# Mutating an antibody Fv against holo-[acyl-carrier-protein] synthase

The binder covers a patch of holo-[acyl-carrier-protein] synthase from Oscillospiraceae where a strand leads through a short helix and a loop into another strand. All structures and effects described here are computed predictions, with no experiment behind them.

Target: MLRCGCDIIEIERIKKSMEDPRFLQRVFTAGERDYFTQKNSAPQTVAGVFAAKEALVKLVGTGFRGLSFTDIEVVHTPQGKPYYRLAPRAAARLGDYEQLDLSISHDTGRAMAVAVCL

Starting Fv: VH: QVQLVQSGAEVRKPGASVTVSCKTSGYTFTNFNMVWVRQAPGQGLEWMGVINPNNGKKYFAQKFKGRVTLTRDTSTSTVFMELSSLRSDDTAIYYCARGANPKYYRGKFSPLFFWGQGTLVTVSS VL: DIVMTQSPLSLPVTPGEAASISCRSSQSVVDSDGDTFLDWYLQKPGQSPQLLIYLLEYRHTGVPHRFSGSGSGTEFTLKISRVEAEDVGVYYCMQSLKGYTFGQGTKVEIK

Predicted starting complex, target first:
Amino acid sequence: MLRCGCDIIEIERIKKSMEDPRFLQRVFTAGERDYFTQKNSAPQTVAGVFAAKEALVKLVGTGFRGLSFTDIEVVHTPQGKPYYRLAPRAAARLGDYEQLDLSISHDTGRAMAVAVCL
Amino acid sequence: QVQLVQSGAEVRKPGASVTVSCKTSGYTFTNFNMVWVRQAPGQGLEWMGVINPNNGKKYFAQKFKGRVTLTRDTSTSTVFMELSSLRSDDTAIYYCARGANPKYYRGKFSPLFFWGQGTLVTVSS
Amino acid sequence: DIVMTQSPLSLPVTPGEAASISCRSSQSVVDSDGDTFLDWYLQKPGQSPQLLIYLLEYRHTGVPHRFSGSGSGTEFTLKISRVEAEDVGVYYCMQSLKGYTFGQGTKVEIK
Repeated sequence: MLRCGCDIIEIERIKKSMEDPRFLQRVFTAGERDYFTQKNSAPQTVAGVFAAKEALVKLVGTGFRGLSFTDIEVVHTPQGKPYYRLAPRAAARLGDYEQLDLSISHDTGRAMAVAVCL
Repeated sequence: QVQLVQSGAEVRKPGASVTVSCKTSGYTFTNFNMVWVRQAPGQGLEWMGVINPNNGKKYFAQKFKGRVTLTRDTSTSTVFMELSSLRSDDTAIYYCARGANPKYYRGKFSPLFFWGQGTLVTVSS
Repeated sequence: DIVMTQSPLSLPVTPGEAASISCRSSQSVVDSDGDTFLDWYLQKPGQSPQLLIYLLEYRHTGVPHRFSGSGSGTEFTLKISRVEAEDVGVYYCMQSLKGYTFGQGTKVEIK
């Protein structure tokens, strides 16, 4: 069954949140933080990954009880294409699925992500 | 509709080998691990091994290492389980079962969402 | 090897009543991230096993809500809130943290 979720976020809100290093530790995996470092911690990059986590939460539709944002990991191929990697408890919210796709985009003020599951 | 259709019942003598096939349909064959489980008459379930049909990577239960060979044919979307050096206590129903997509599922061993109909293998003289 | 032990092994039930099946593992089936790798399967007479509950508490698609799973670490319970005639069969717990290991099964049958 086709499912989708999307999220849009103001980059300035993320930039402000990044002033507190506990935000990065609480919300993002070590692998995601390493990726941010490679991208000079650009706020649009961080905002895009944050939006991707929110898009998946909306796709699941059952709320975030018992989950951490670190249970939803965004990984990038060497070519820069993002995809999800899920902890078992997060994957369980989807059930049996074959495909889980992700697209991230941003402009000067906002980042957005779309998640599609089939 | 996801389907796992297994080959028919087999009779073998001790010392022989048997191969059970599991033909799949209704999903992308290479995206999901395939697990083999057997059930001796009147007994419970016993895991034998698992194969990733995309890359051929395999894990086996310790009891079956050296006797079980798992292979796949991606052109026919079919997994094969061969059990060698058969003994009378290998008489059982053999099941294939499909797990989760390992690309998106972080656990090494997943729930078994779909099961084949089972194949009775009888080992007798 | 993780040993899975079920009780009871036989469970006669009256339709409409609740039923409870226990499963114990010889070591924790929780990984370092806190996921509990414990599933429940039902094998109805003459059929292949079918998944009921996975990862401790999540119902597989189409499984009635009268089935629920709970537990912690090494002790787990499958509950059937109101048993129906179609629920007869053998119930197996299974751990999937280190390979797959099934319990001995619990045969549920109507009195």

H: and L: mark the binder's heavy and light chains, each numbered sequentially; target residues have no prefix. Initially, CDR-H3 lies between Arg85 and Leu100, CDR-H1 meets Glu98, and the light chain covers the helix at Pro88, Arg89 and Ala92. Each design is built on and compared with the reference, the best design so far.

## Design 1: H:Phe32→Tyr/H:Tyr104→Trp/L:Asp35→Tyr

These mutations are predicted to weaken binding greatly. In the reference, H:Phe32 rests on Glu98, H:Tyr104 contacts Tyr97, Gln99 and Leu100, and L:Asp35 forms a salt bridge with Arg89. The mutant cannot be placed reliably, so the cause is unresolved.

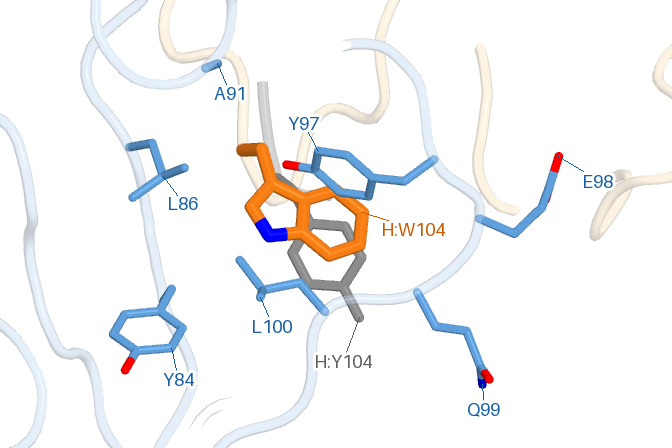
H:Tyr104→Trp near Tyr97, Gln99 and Leu100, with the old side chain gray, the new one orange and target residues blue. Only one of the repeated predictions is pictured each time, with dashes for its possible hydrogen bonds; a bond that most other predictions lack is treated as absent in the text.

## Design 2: H:Arg98→His

H:Arg98→His scores below the reference. Arginine forms a salt bridge with Asp96, which the shorter, mostly neutral histidine probably cannot maintain, though its modelled position is uncertain.

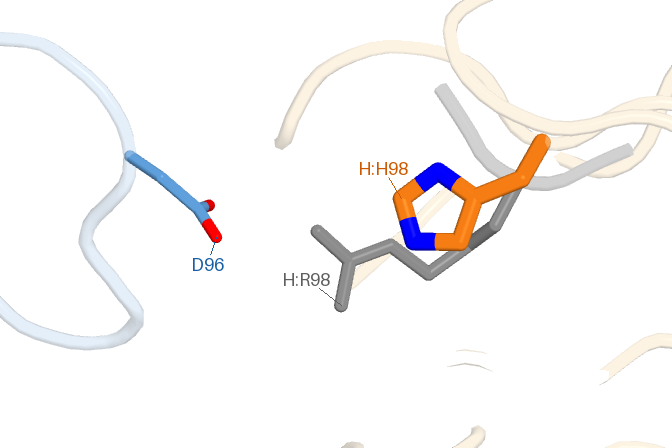
H:Arg98→His beside Asp96.

## Design 3: H:Asn55→Asp/H:Pro102→Asn/L:Leu55→Val

This combination gives a predicted gain and becomes the reference. L:Val55 in CDR-L2 keeps leucine's contact with Pro88 and adds Arg89. H:Asn102 grazes Arg85, while H:Asp55, like its predecessor, makes no lasting contact. The compact valine may fit the helix better, but its contribution is not isolated.

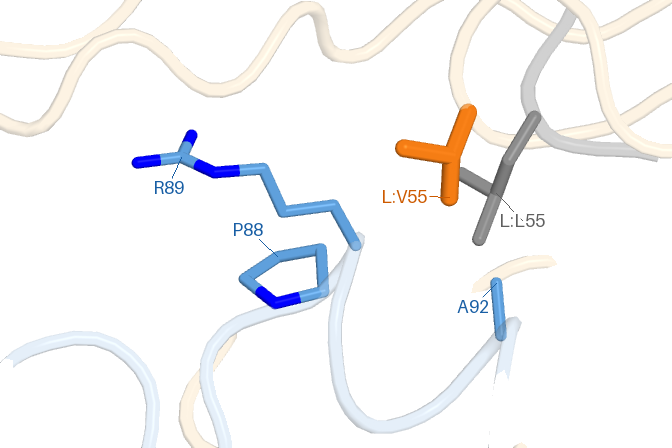
L:Leu55→Val with Pro88, Arg89 and Ala92.

## Design 4: H:Tyr104→Glu

H:Tyr104→Glu is predicted to strengthen binding and is carried forward. In CDR-H3, tyrosine lies against Leu86, Leu94 and Leu100 and hydrogen-bonds to the Gly95 and Tyr97 backbones. Glutamate preserves the main-chain bond to Leu86, contacts Tyr84, Tyr97 and Leu100, and hydrogen-bonds to the Tyr97 side chain. Pairing a carboxylate with that hydroxyl plausibly explains the gain.

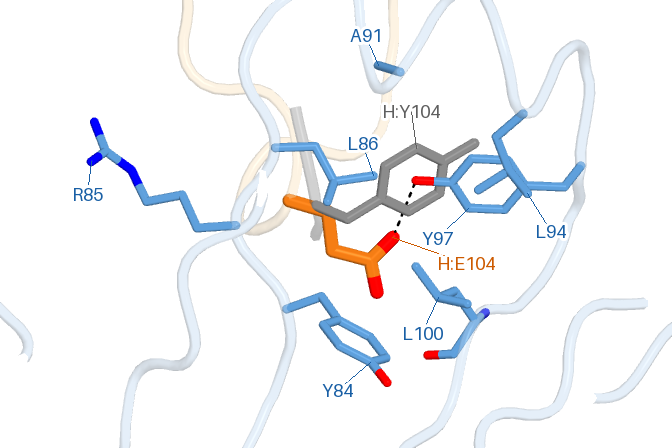
H:Tyr104→Glu among Tyr84, Leu86, Tyr97 and Leu100.

## Design 5: H:Lys103→Phe/H:Glu104→Tyr/L:Val55→Leu

The predicted effect is strongly negative. H:Phe103 only brushes Tyr83, against which lysine packs. H:Tyr104 exchanges the bond to the Tyr97 side chain for bonds to the target backbone, and L:Leu55 loses Arg89 and Ala92. Any of these could contribute.

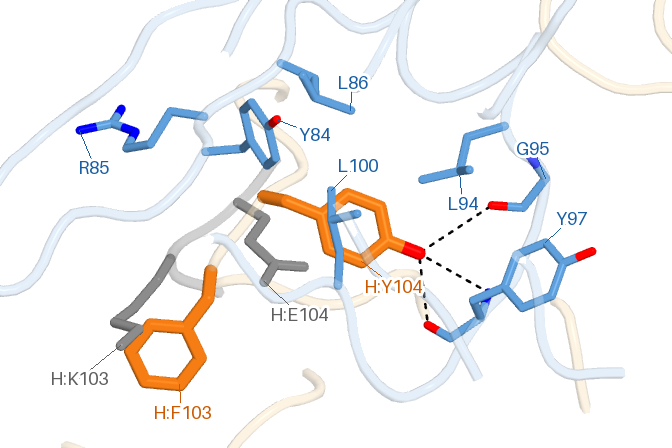
H:Lys103→Phe/H:Glu104→Tyr near Tyr84, Arg85, Leu86 and Tyr97.

## Design 6: H:Glu104→Ile

Isoleucine here is expected to hurt. It retains the main-chain bond to Leu86 and touches Leu86 and Leu100, but its side chain cannot hydrogen-bond to Tyr97. Hydrophobic packing alone seems an incomplete substitute for glutamate.

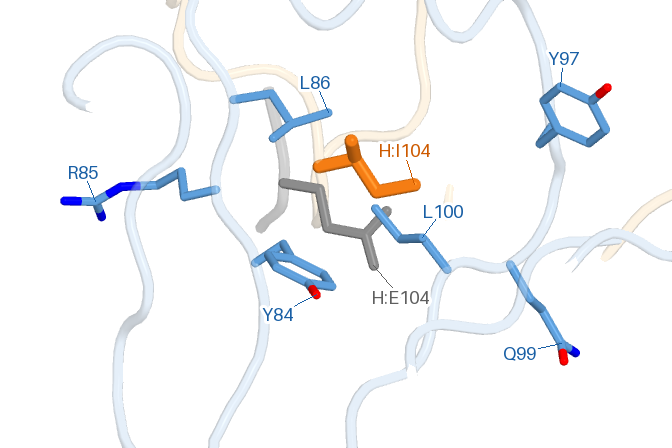
H:Glu104→Ile with Leu86, Tyr97 and Leu100.

## Design 7: L:Val55→Gly

L:Val55→Gly brings a large predicted loss. Valine sits against Pro88, Arg89 and Ala92, whereas glycine holds none of them, and H:Glu104 also loses its packing against Tyr97. This single mutation suggests that filling the space beside the helix matters.

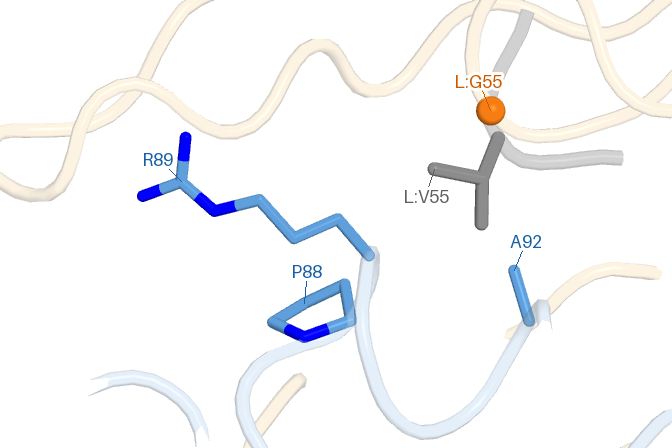
L:Val55→Gly beside Pro88, Arg89 and Ala92.

## Design 8: H:Glu104→Tyr/H:Phe113→Arg/L:Thr61→His

Together these score below the reference. H:Arg113 meets Asp96 more fully than phenylalanine does, and neither L:Thr61 nor L:His61 engages the target steadily. H:Tyr104 again gives up the bond to the Tyr97 side chain, a possible source of the loss.

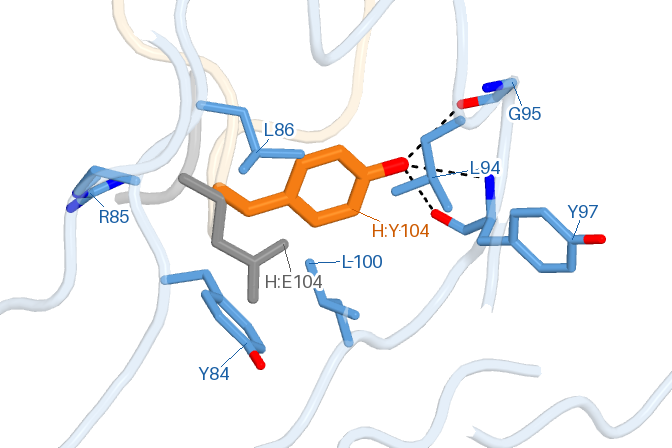
H:Glu104→Tyr near Leu86, Leu94, Gly95 and Tyr97.

## Design 9: H:Glu104→Tyr/L:Val55→Leu

Restoring these two starting residues is predicted to weaken binding sharply. Tyrosine shifts from glutamate's partners Tyr84 and Tyr97 toward Gln99 and Leu100, while leucine reaches only Pro88. A large loss like that of design 5 therefore does not require H:Lys103→Phe.

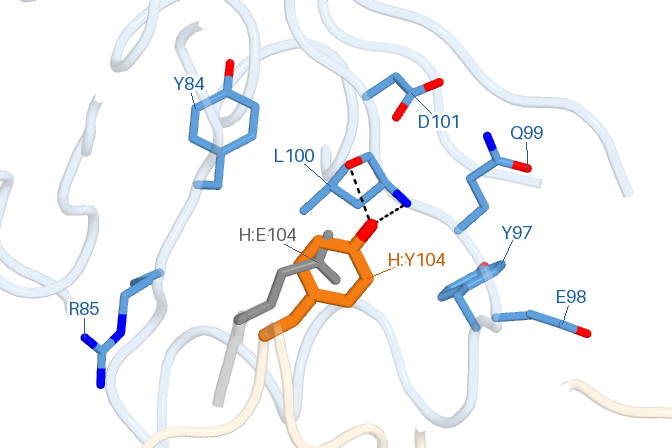
H:Glu104→Tyr with Tyr84, Tyr97, Gln99 and Leu100.

## Design 10: H:Arg106→Phe

H:Arg106→Phe scores far below the reference. This CDR-H3 arginine lies along Arg85 and Ala87, hydrogen-bonds to the Thr70 backbone and pairs its main chain with Leu86. Phenylalanine lacks that flexible, polar reach, although no dependable structure is available to confirm this explanation.

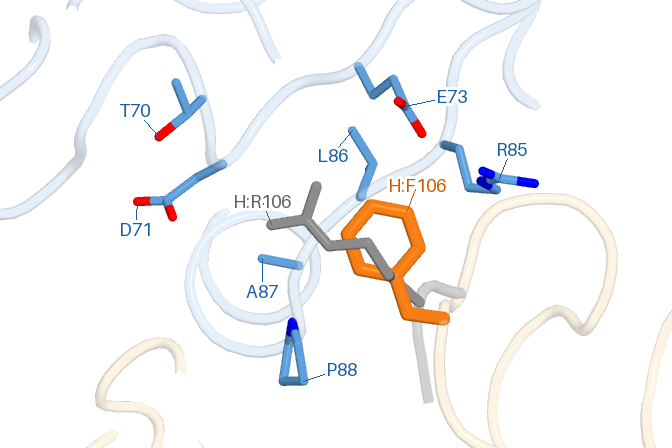
H:Arg106→Phe near Thr70, Glu73, Arg85 and Ala87.

## Design 11: H:Tyr27→Asn/H:Phe114→Lys

This pair is expected to help, and both mutations are kept. H:Asn27 in CDR-H1 gains a faint contact with Glu98, while H:Lys114 touches Asp96 less than phenylalanine does. Elsewhere, H:Asn101 gains a hydrogen bond to the Glu98 backbone and H:Arg106 loses its bond to Thr70. Lysine may complement the acidic loop, but the contacts offer no clear explanation.

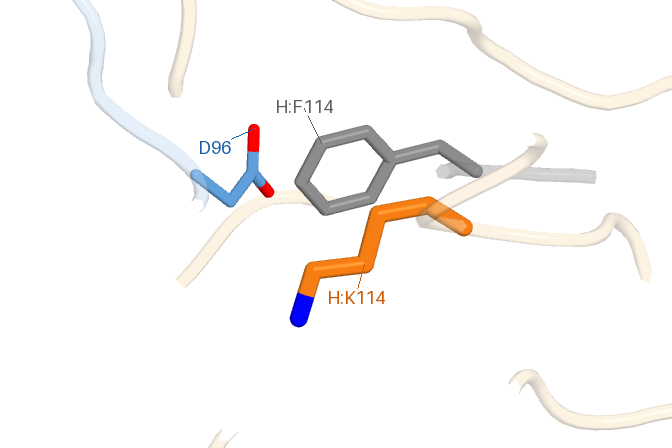
H:Phe114→Lys beside Asp96.

## Design 12: H:Arg106→Glu/L:Tyr58→Phe

A large predicted loss follows these mutations. H:Glu106 gains a salt bridge with Arg85 but brings its negative charge close to Glu73. L:Phe58 still rests on Ala92 and Arg93, yet loses tyrosine's hydrogen bond to Arg93 and its contact with Arg89. Repulsion, the missing hydroxyl or both may be responsible.

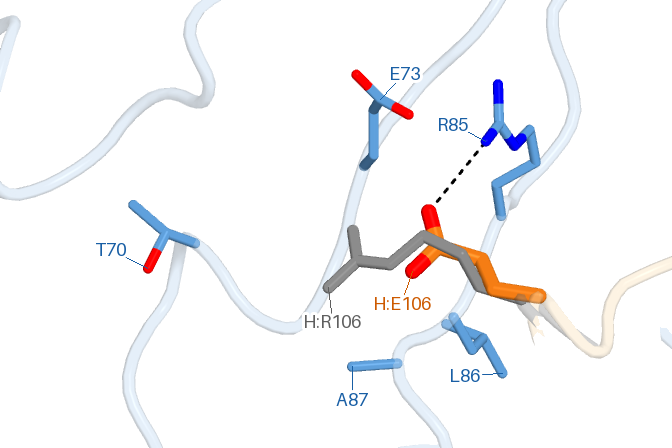
H:Arg106→Glu with Thr70, Glu73 and Arg85.

## Design 13: H:Gly107→Ala/H:Lys114→Asn

The predicted effect is positive, making this the new reference. H:Ala107 adds a light touch on Pro88, and H:Asn114 remains as marginal to Asp96 as lysine. H:Arg106 recovers its bond to Thr70, while H:Thr28 and H:Asn101 lose theirs to Glu98. These mixed changes leave the gain unexplained.

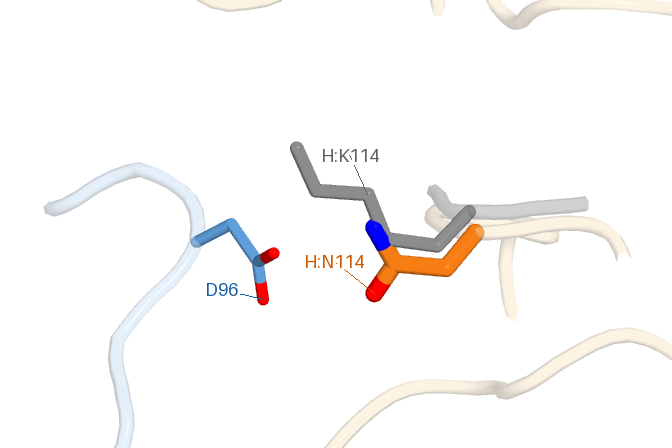
H:Lys114→Asn next to Asp96.

## Design 14: H:Asn114→Arg/L:Val55→Phe

These mutations are predicted to weaken binding. H:Arg114 forms new salt bridges with Asp96 and Glu98, while L:Phe55 keeps Pro88 and Ala92 but loses Arg89. The ring may be too bulky for the helix surface, although arginine could carry its own cost.

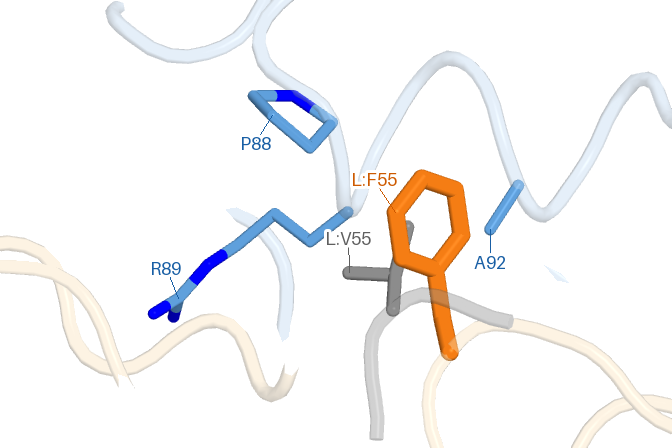
L:Val55→Phe near Pro88, Arg89 and Ala92.

## Design 15: H:Asn114→Phe/L:Val55→Leu

This pair scores below the reference. H:Phe114, like asparagine, only skims Asp96. L:Leu55 again retains Pro88 without Arg89 or Ala92, making it the likelier cause, though the two effects are not separated.

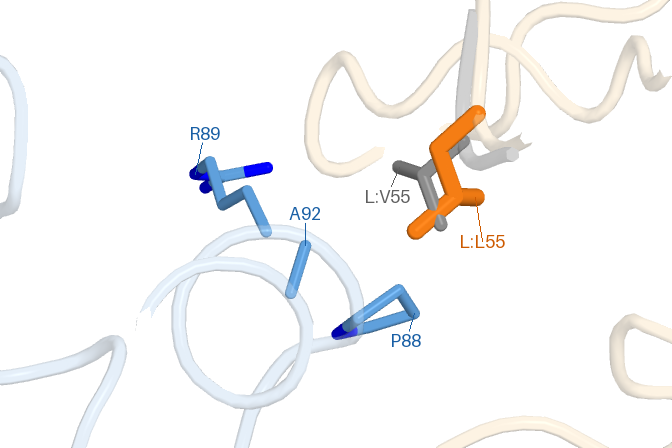
L:Val55→Leu with Pro88, Arg89 and Ala92.

## The resulting Fv

Design 13 is the best overall, scoring far above the start with a confidently modelled interface. It carries H:Tyr27→Asn/H:Asn55→Asp/H:Pro102→Asn/H:Tyr104→Glu/H:Gly107→Ala/H:Phe114→Asn/L:Leu55→Val.

Sequence: VH: QVQLVQSGAEVRKPGASVTVSCKTSGNTFTNFNMVWVRQAPGQGLEWMGVINPNDGKKYFAQKFKGRVTLTRDTSTSTVFMELSSLRSDDTAIYYCARGANNKEYRAKFSPLFNWGQGTLVTVSS VL: DIVMTQSPLSLPVTPGEAASISCRSSQSVVDSDGDTFLDWYLQKPGQSPQLLIYVLEYRHTGVPHRFSGSGSGTEFTLKISRVEAEDVGVYYCMQSLKGYTFGQGTKVEIK

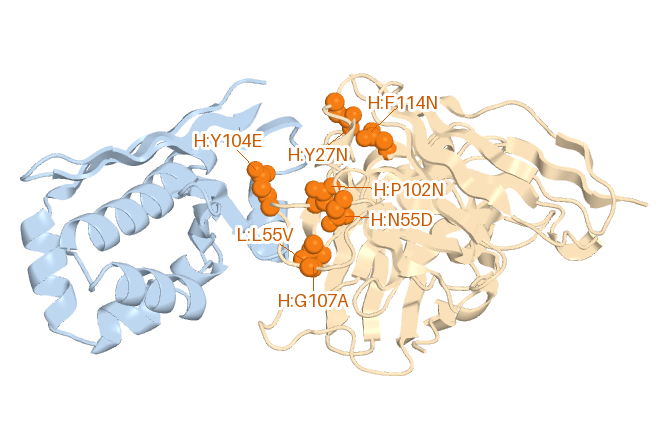
The whole complex, with the target pale blue, the binder pale orange and side chains that differ from the start as orange spheres.

## What this target wants from a binder

The predictions favor a CDR-H3 whose main chain pairs with Leu86 through H:Glu104 and H:Arg106. At the first position, glutamate outperforms tyrosine and isoleucine, probably through its bond to the Tyr97 side chain. At the second, arginine is strongly preferred to phenylalanine, and a negative charge near Glu73 looks risky. H:Arg98 supplies the long, positive side chain that appears to suit Asp96.

Against the helix, the models favor the compact, branched L:Val55. Glycine is strongly disfavored, and every design replacing this valine with leucine or phenylalanine scores lower, always alongside other mutations. The polar contacts of L:Asp35 with Arg89 and L:Tyr58 with Arg93 seem worth preserving, though neither is tested alone. H:Tyr105, L:Phe37 and L:Tyr54 provide further aromatic packing on the helix and are never varied.

Peripheral positions such as H:Asn114 accept several side chains. Added salt bridges are no guarantee of a predicted gain: designs 12 and 14 both acquire them, give up helix contacts and score below the reference.